The starting design was a 90-residue minibinder that sat with its second helix against the target, peptide-methionine (R)-S-oxide reductase. Every structure and outcome described here came from a model's prediction, and none from an experiment.

Target: MSDTDATSIDADDLESLTDEEWRDRLSEEEYRVLRESGTEARFSGEYVDHLPEDGEYRCAACGEVLFDAETKYESGCGWPAFYAAEADSVTTTLDTSHGMRRTEVRCASCDSHLGHVFDDGPEPTGKRFCINSVAMEYDEE

Starting design: QLERLREVERTMEVNDELLNDRDRYMLIHNVFEMVFGPETPERYREFLAFSDHVFEKYGRENGVLGGQKVIHKDFFAFIIKEMEKYILSQ

Here is the predicted structure of the unmutated complex.
């Protein structure tokens, strides 16, 4: 290729990937959940019963830190639950589909679907972030 | 509570769309909240018990395994029936 301009596109910007690029990068189940707003079956996820003392849960699509292990708790809901997200790591949107009101949680960096948040959580926040396991990657640090 | 349940039954729009496990959970949650009022930590325990009951019973009676989808109007009708029994058992 004779067009070797030194300003080649930086492929590390995962947040700007097209749907096709995301599909090539992610497993089929990861893509379905993160990019197509799917959900894993109740109680099926790797992290449902996972309660480590330390570490972080990162977005499986882009690697940004979303939740500290310290905020994870046993909710009994069938998906991983956290009472708080890292500051500015997620965005929320009211979703009224299917005649329901639910607050969707997305990764602030790559806009991937993560799960939902409720106001019935424990102290100190009163929040319950109910997140798909497949949308996260646990990192011991 | 029964009167609120009848209002939910009259006003909720239903359809033939398929619901995944999260949709089912959320529908139960919404009906529970509309009948019993806003979310609180104390309400969560009651909701969780009711939700588990609905999932288990519907699955058993209709042969629905985890991850399988259900029809919105059928599942909603089932929620209404079970909530009525729950309220009357109070």

Helix 2 lay across the target's W79, R102, H116 and F118. The binder loop preceding it met a target loop around H98, while helix 3 reached the target's R42, S75 and G76.

## Design 1: L19H

The verdict on L19H was reduced predicted binding. In the loop before helix 2, leucine had rested against the target's H98, whereas histidine found no lasting partner. The binder's M12 and E17 also lost their contacts, suggesting that leucine helped position the whole loop. L19 stayed.

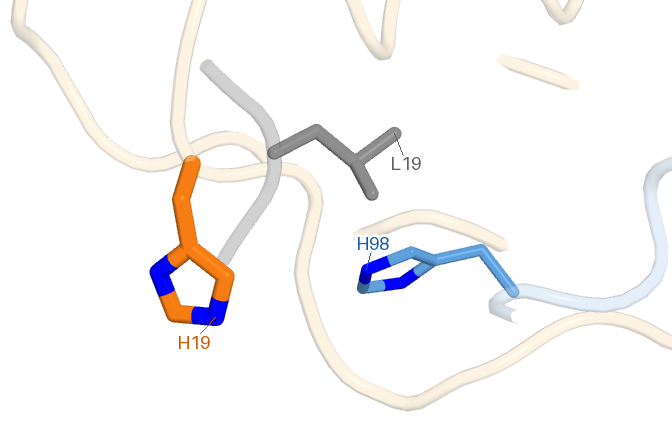
L19H beside the target's H98, with the old side chain in gray, the new one in orange and target residues in blue. Dashes in these pictures mark polar contacts in a single prediction; the text counts only contacts that most of the models share.

## Design 2: R22M

With R22M, the binder was predicted to hold the target more tightly. Methionine kept this helix 2 position against the target's T39, W79 and H116, giving up arginine's contact with C130 and its backbone hydrogen bond. These partly aromatic surroundings may suit an uncharged, hydrophobic side chain better. R22M was carried forward.

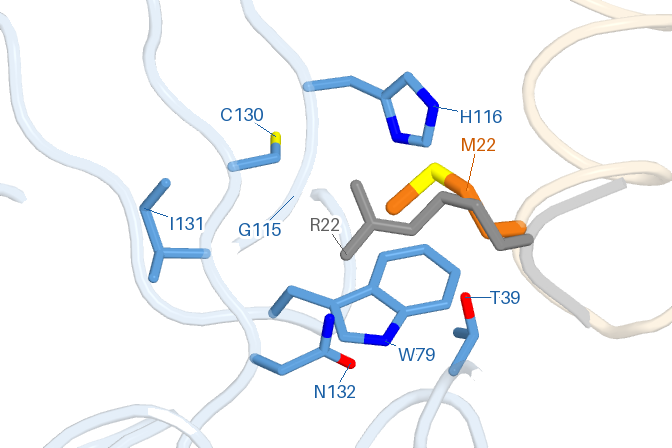
R22M among the target's T39, W79, H116 and C130.

## Design 3: L48I

The binder bearing L48I was expected to engage the target about as tightly as the best design so far. On helix 3, isoleucine touched the target's C77 as well as leucine's partner G76, but the added contact brought no clear benefit. L48 stayed.

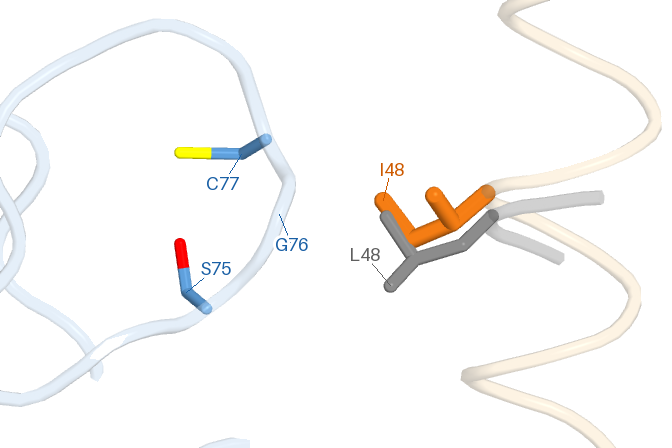
L48I next to the target's S75, G76 and C77.

## Design 4: Q68E

Q68E versus the best design so far was a tie in predicted binding. Neither side chain at this loop position made sustained contact with the target, which probably explains why the new charge mattered little. Q68 remained.

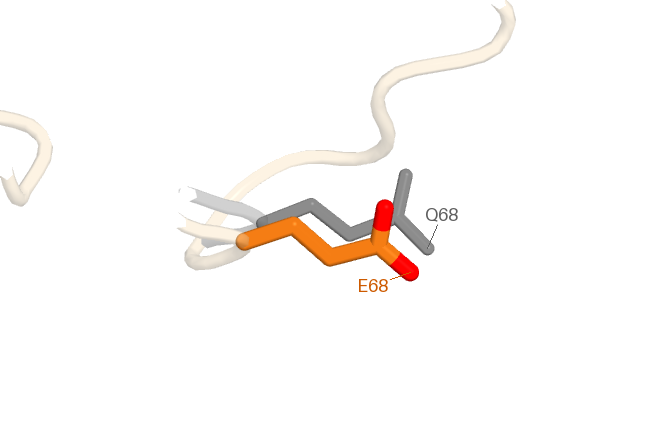
Q68E, with no target residue near enough to be drawn.

## Design 5: Y25H

For Y25H, the computed verdict was greatly improved binding. Like tyrosine, histidine on helix 2 nestled against the target's C77, W79 and F118 and hydrogen-bonded to R128. The binder's M22 also gained a contact with F118. The smaller ring may have let the helix settle better, though such similar contacts hardly explain so large a gain. Y25H was adopted.

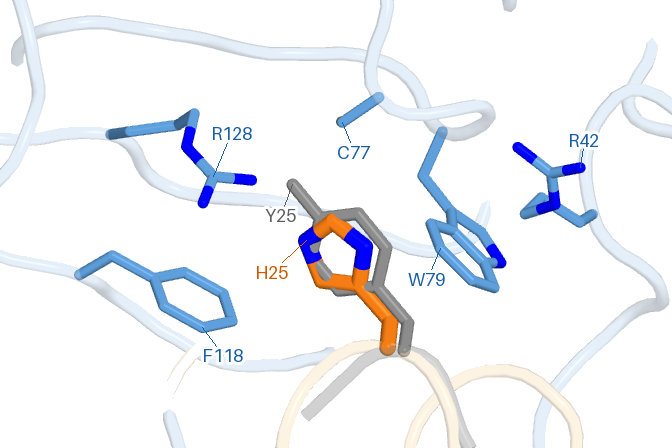
Y25H among the target's C77, W79, F118 and R128.

## Design 6: L27Y

As for L27Y, modelled binding was much like that of the best design so far. Both side chains leaned from helix 2 onto the target's M100, and the larger ring found no new partner. L27 was retained.

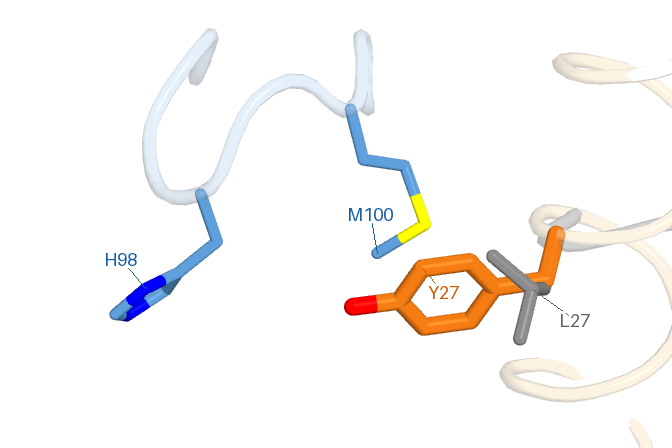
L27Y near the target's H98 and M100.

## Design 7: N20Y

The binder carrying N20Y was predicted to engage the target far less tightly than the best design so far. Asparagine, just before helix 2, had only grazed the target's T39. The variant could not be placed reliably, so its contacts were unknown. Asparagine may have supported the loop's shape, and it was kept.

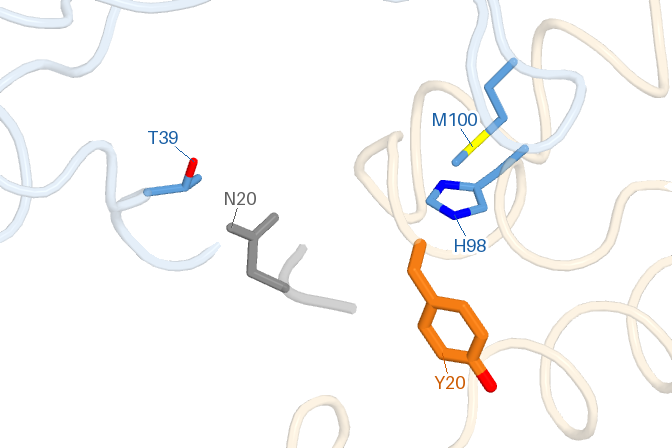
N20Y overlaid on the earlier design's pose, near the target's T39, H98 and M100.

## Design 8: M12Q

M12Q against the best design so far came out even in computed binding. This loop position traded packing against the target's G99 for a hydrogen bond to the backbone of H98, apparently a fair exchange. M12 stayed.

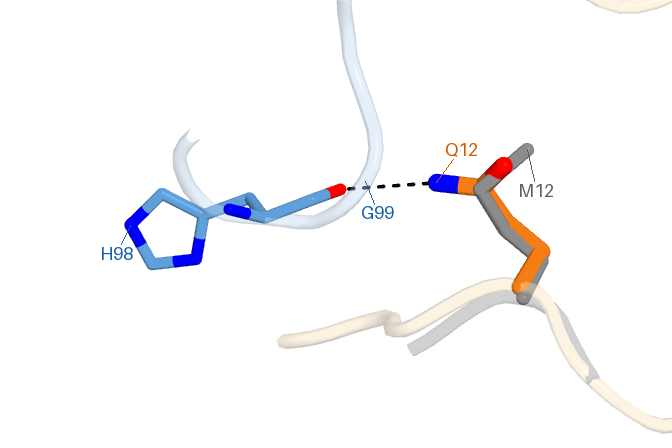
M12Q beside the target's H98 and G99.

## Design 9: D23P and D52L

The verdict on D23P with D52L was sharply reduced predicted binding. D23 on helix 2 had brushed the target's M100 and R102, and D52 on helix 3 had formed a salt bridge with R42. No dependable bound arrangement emerged for the variant. Proline can distort a helix and leucine cannot form a salt bridge, so either could have contributed. Neither was kept.

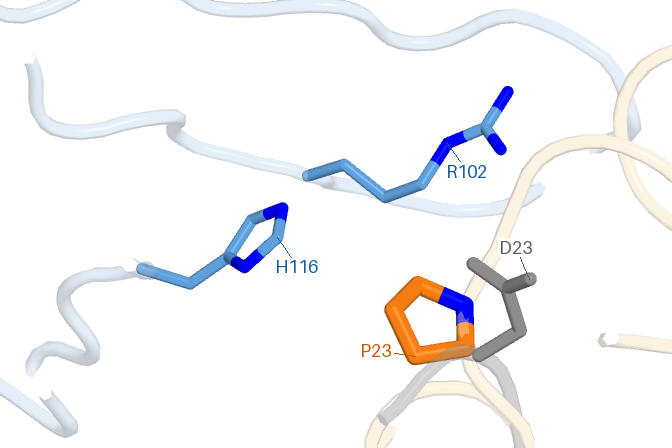
D23P superimposed on the earlier design's pose, by the target's R102 and H116.

## Design 10: D21R

With D21R, the binder was expected to hold the target far more loosely. On helix 2, aspartate had touched the target's R42 and W79 and hydrogen-bonded to the R42 backbone. The variant's position was uncertain, but a long, positive side chain beside R42 plausibly brought both crowding and repulsion. D21 remained.

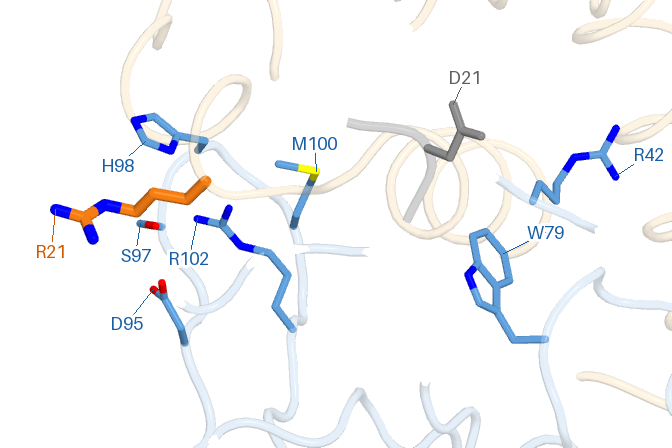
D21R laid onto the earlier design's pose, with target residues including R42, W79 and R102.

## Design 11: N20Q and L48V

The binder bearing N20Q and L48V was modelled as engaging the target much less tightly than the best design so far. N20 in the loop had lightly touched the target's T39, and L48 on helix 3 had rested on G76. The variant had no convincing placement. The N20Y result made position 20 a suspect, but the shorter valine could also have mattered. Both substitutions were dropped.

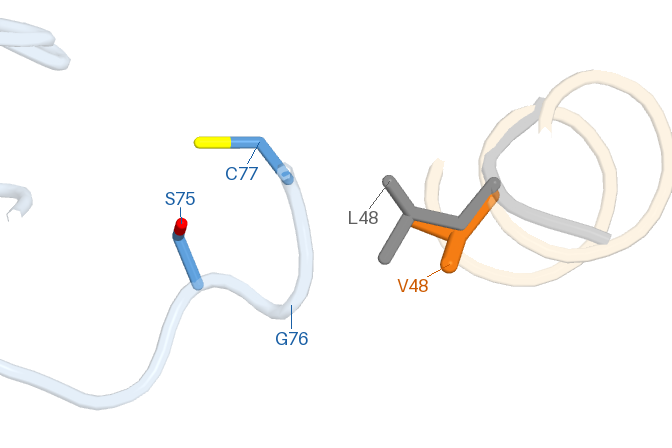
L48V overlaid on the earlier design's pose, beside the target's S75, G76 and C77.

## Design 12: M22R

M22R versus the best design so far gave the latter a large advantage in predicted binding. Back on helix 2, arginine hydrogen-bonded to the target's H116, N132 and C130 backbone, but lacked methionine's packing against F118. The binder's M12, N15 and N30 also lost interactions with the target's H98 to R101 stretch. The new hydrogen bonds probably did not repay the cost of burying a charge. M22 stayed.

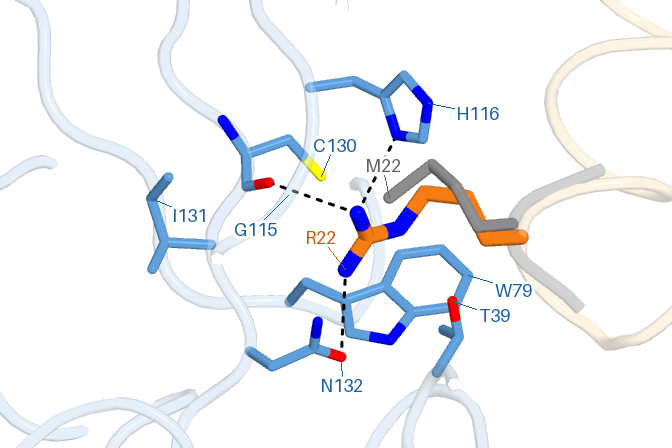
M22R among the target's T39, W79, H116, C130 and N132.

## Design 13: M12L and E17Q

For M12L with E17Q, the computed verdict was greatly reduced binding. In the binder's loop, M12 had lain against the target's G99 and E17 against H98. The variant could not be positioned with confidence, and the old contacts did not explain why two mild substitutions cost so much, or which mattered. Neither was adopted.

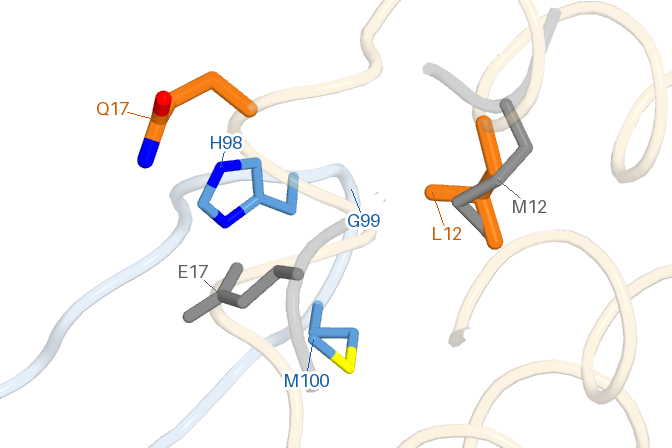
M12L and E17Q superimposed on the earlier design's pose, near the target's H98, G99 and M100.

## Design 14: M26I and G66P

With M26I and G66P, the binder was predicted to grip the target more tightly. Isoleucine on helix 2 kept methionine's contacts with the target's R102, H116 and F118, while loop position 66 still only skimmed A41.

Elsewhere, the binder's L19 gained contact with M100 and its D21 with A41, and its N15 switched a hydrogen bond to the backbone of H98. The binder's M12 and M22 let go of G99 and F118, respectively. Isoleucine may have fitted more snugly, or proline may have stiffened its loop, but neither was tested alone. Both were carried forward.

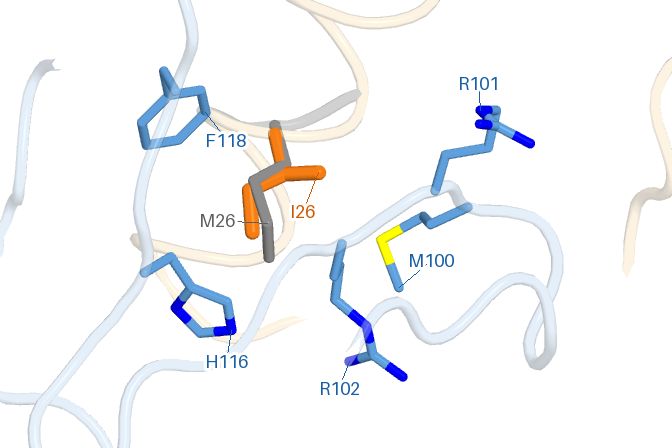
M26I against the target's R102, H116 and F118.

## Design 15: N15V

The binder carrying N15V was expected to engage the target about as tightly as the best design so far. Valine replaced this loop residue's hydrogen bond to the target's H98 backbone with packing against H98. The binder's M12 and E13 gained contacts while L19, D21 and D23 lost some, perhaps evening things out. N15 remained.

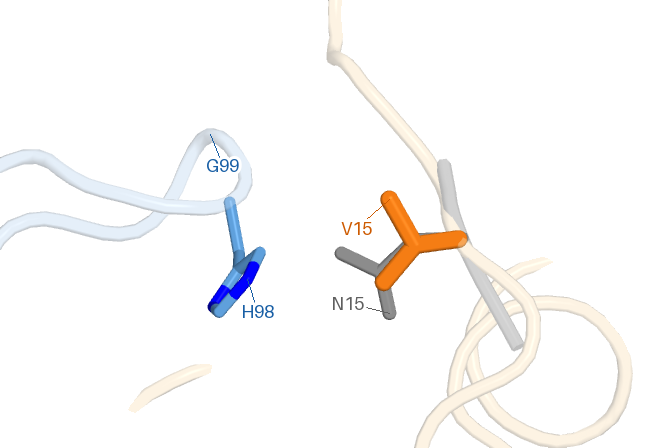
N15V beside the target's H98 and G99.

## Design 16: D52G

D52G against the best design so far left the variant far behind in predicted binding. Glycine removed the helix 3 side chain that had formed a salt bridge with the target's R42, and no reliable placement emerged. That charge pair was probably important, although glycine may also have loosened the helix. D52 stayed.

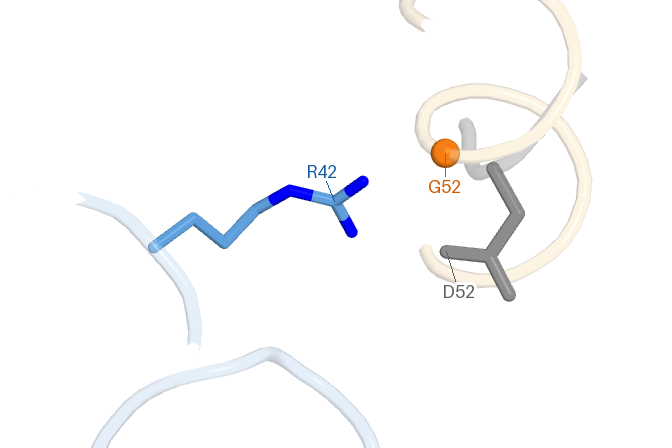
D52G laid onto the earlier design's pose, next to the target's R42.

## Design 17: P41T

The verdict on P41T was essentially unchanged predicted binding. Proline on helix 3 had no persistent target partner, whereas threonine hydrogen-bonded to the backbone of the target's G121. The binder's D21 lost its contact with A41, possibly offsetting that bond. P41 was retained.

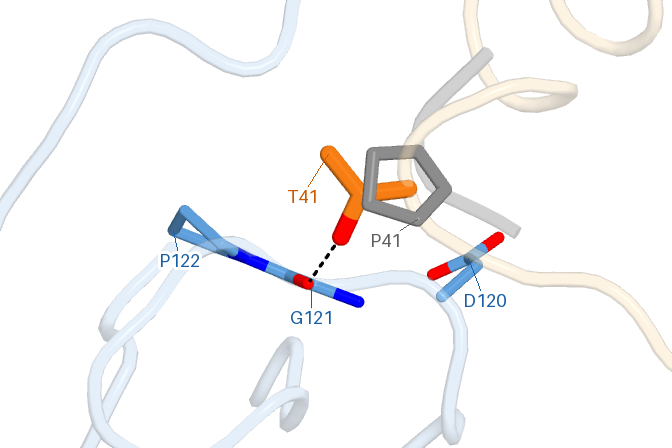
P41T near the target's D120, G121 and P122.

## What this target wants from a binder

The best overall was design 14, which combined R22M, Y25H, M26I and G66P. Its predicted binding was far better than the starting design's, and its interface was modelled with confidence.

Final design: QLERLREVERTMEVNDELLNDMDRHILIHNVFEMVFGPETPERYREFLAFSDHVFEKYGRENGVLPGQKVIHKDFFAFIIKEMEKYILSQ

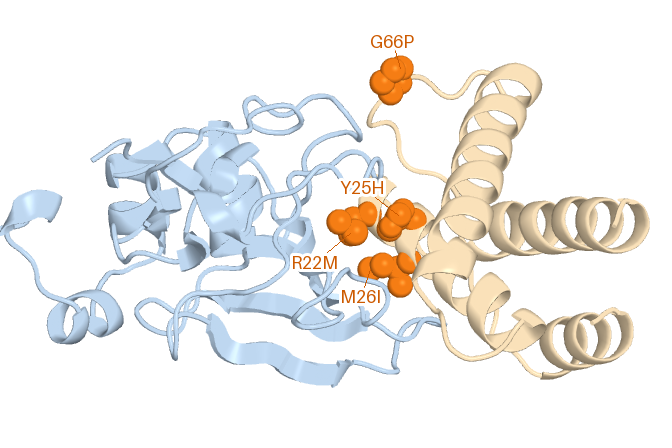
The final complex, with the target in pale blue, the binder in pale orange and side chains that differ from the start as orange spheres.

The predictions favored an interface built on helix 2. Position 22 did better with uncharged methionine against the target's T39, W79 and H116, and position 25 with a compact histidine ring that still hydrogen-bonded to R128. Hydrophobic isoleucine at 26 was favored in combination with proline at 66. Around the target's R42, the predictions supported keeping the binder's acidic D21 and D52.

In the loop before helix 2, they favored leucine at 19, asparagine at 20, and keeping M12 and E17 over changing them together. Binder positions 12, 15, 27, 41, 48 and 68 each tolerated a single substitution without clear gain. The predictions argued most strongly against arginine at 21 or 22, a bulky ring at 20, M12L paired with E17Q, and removal of the acidic side chain at 52.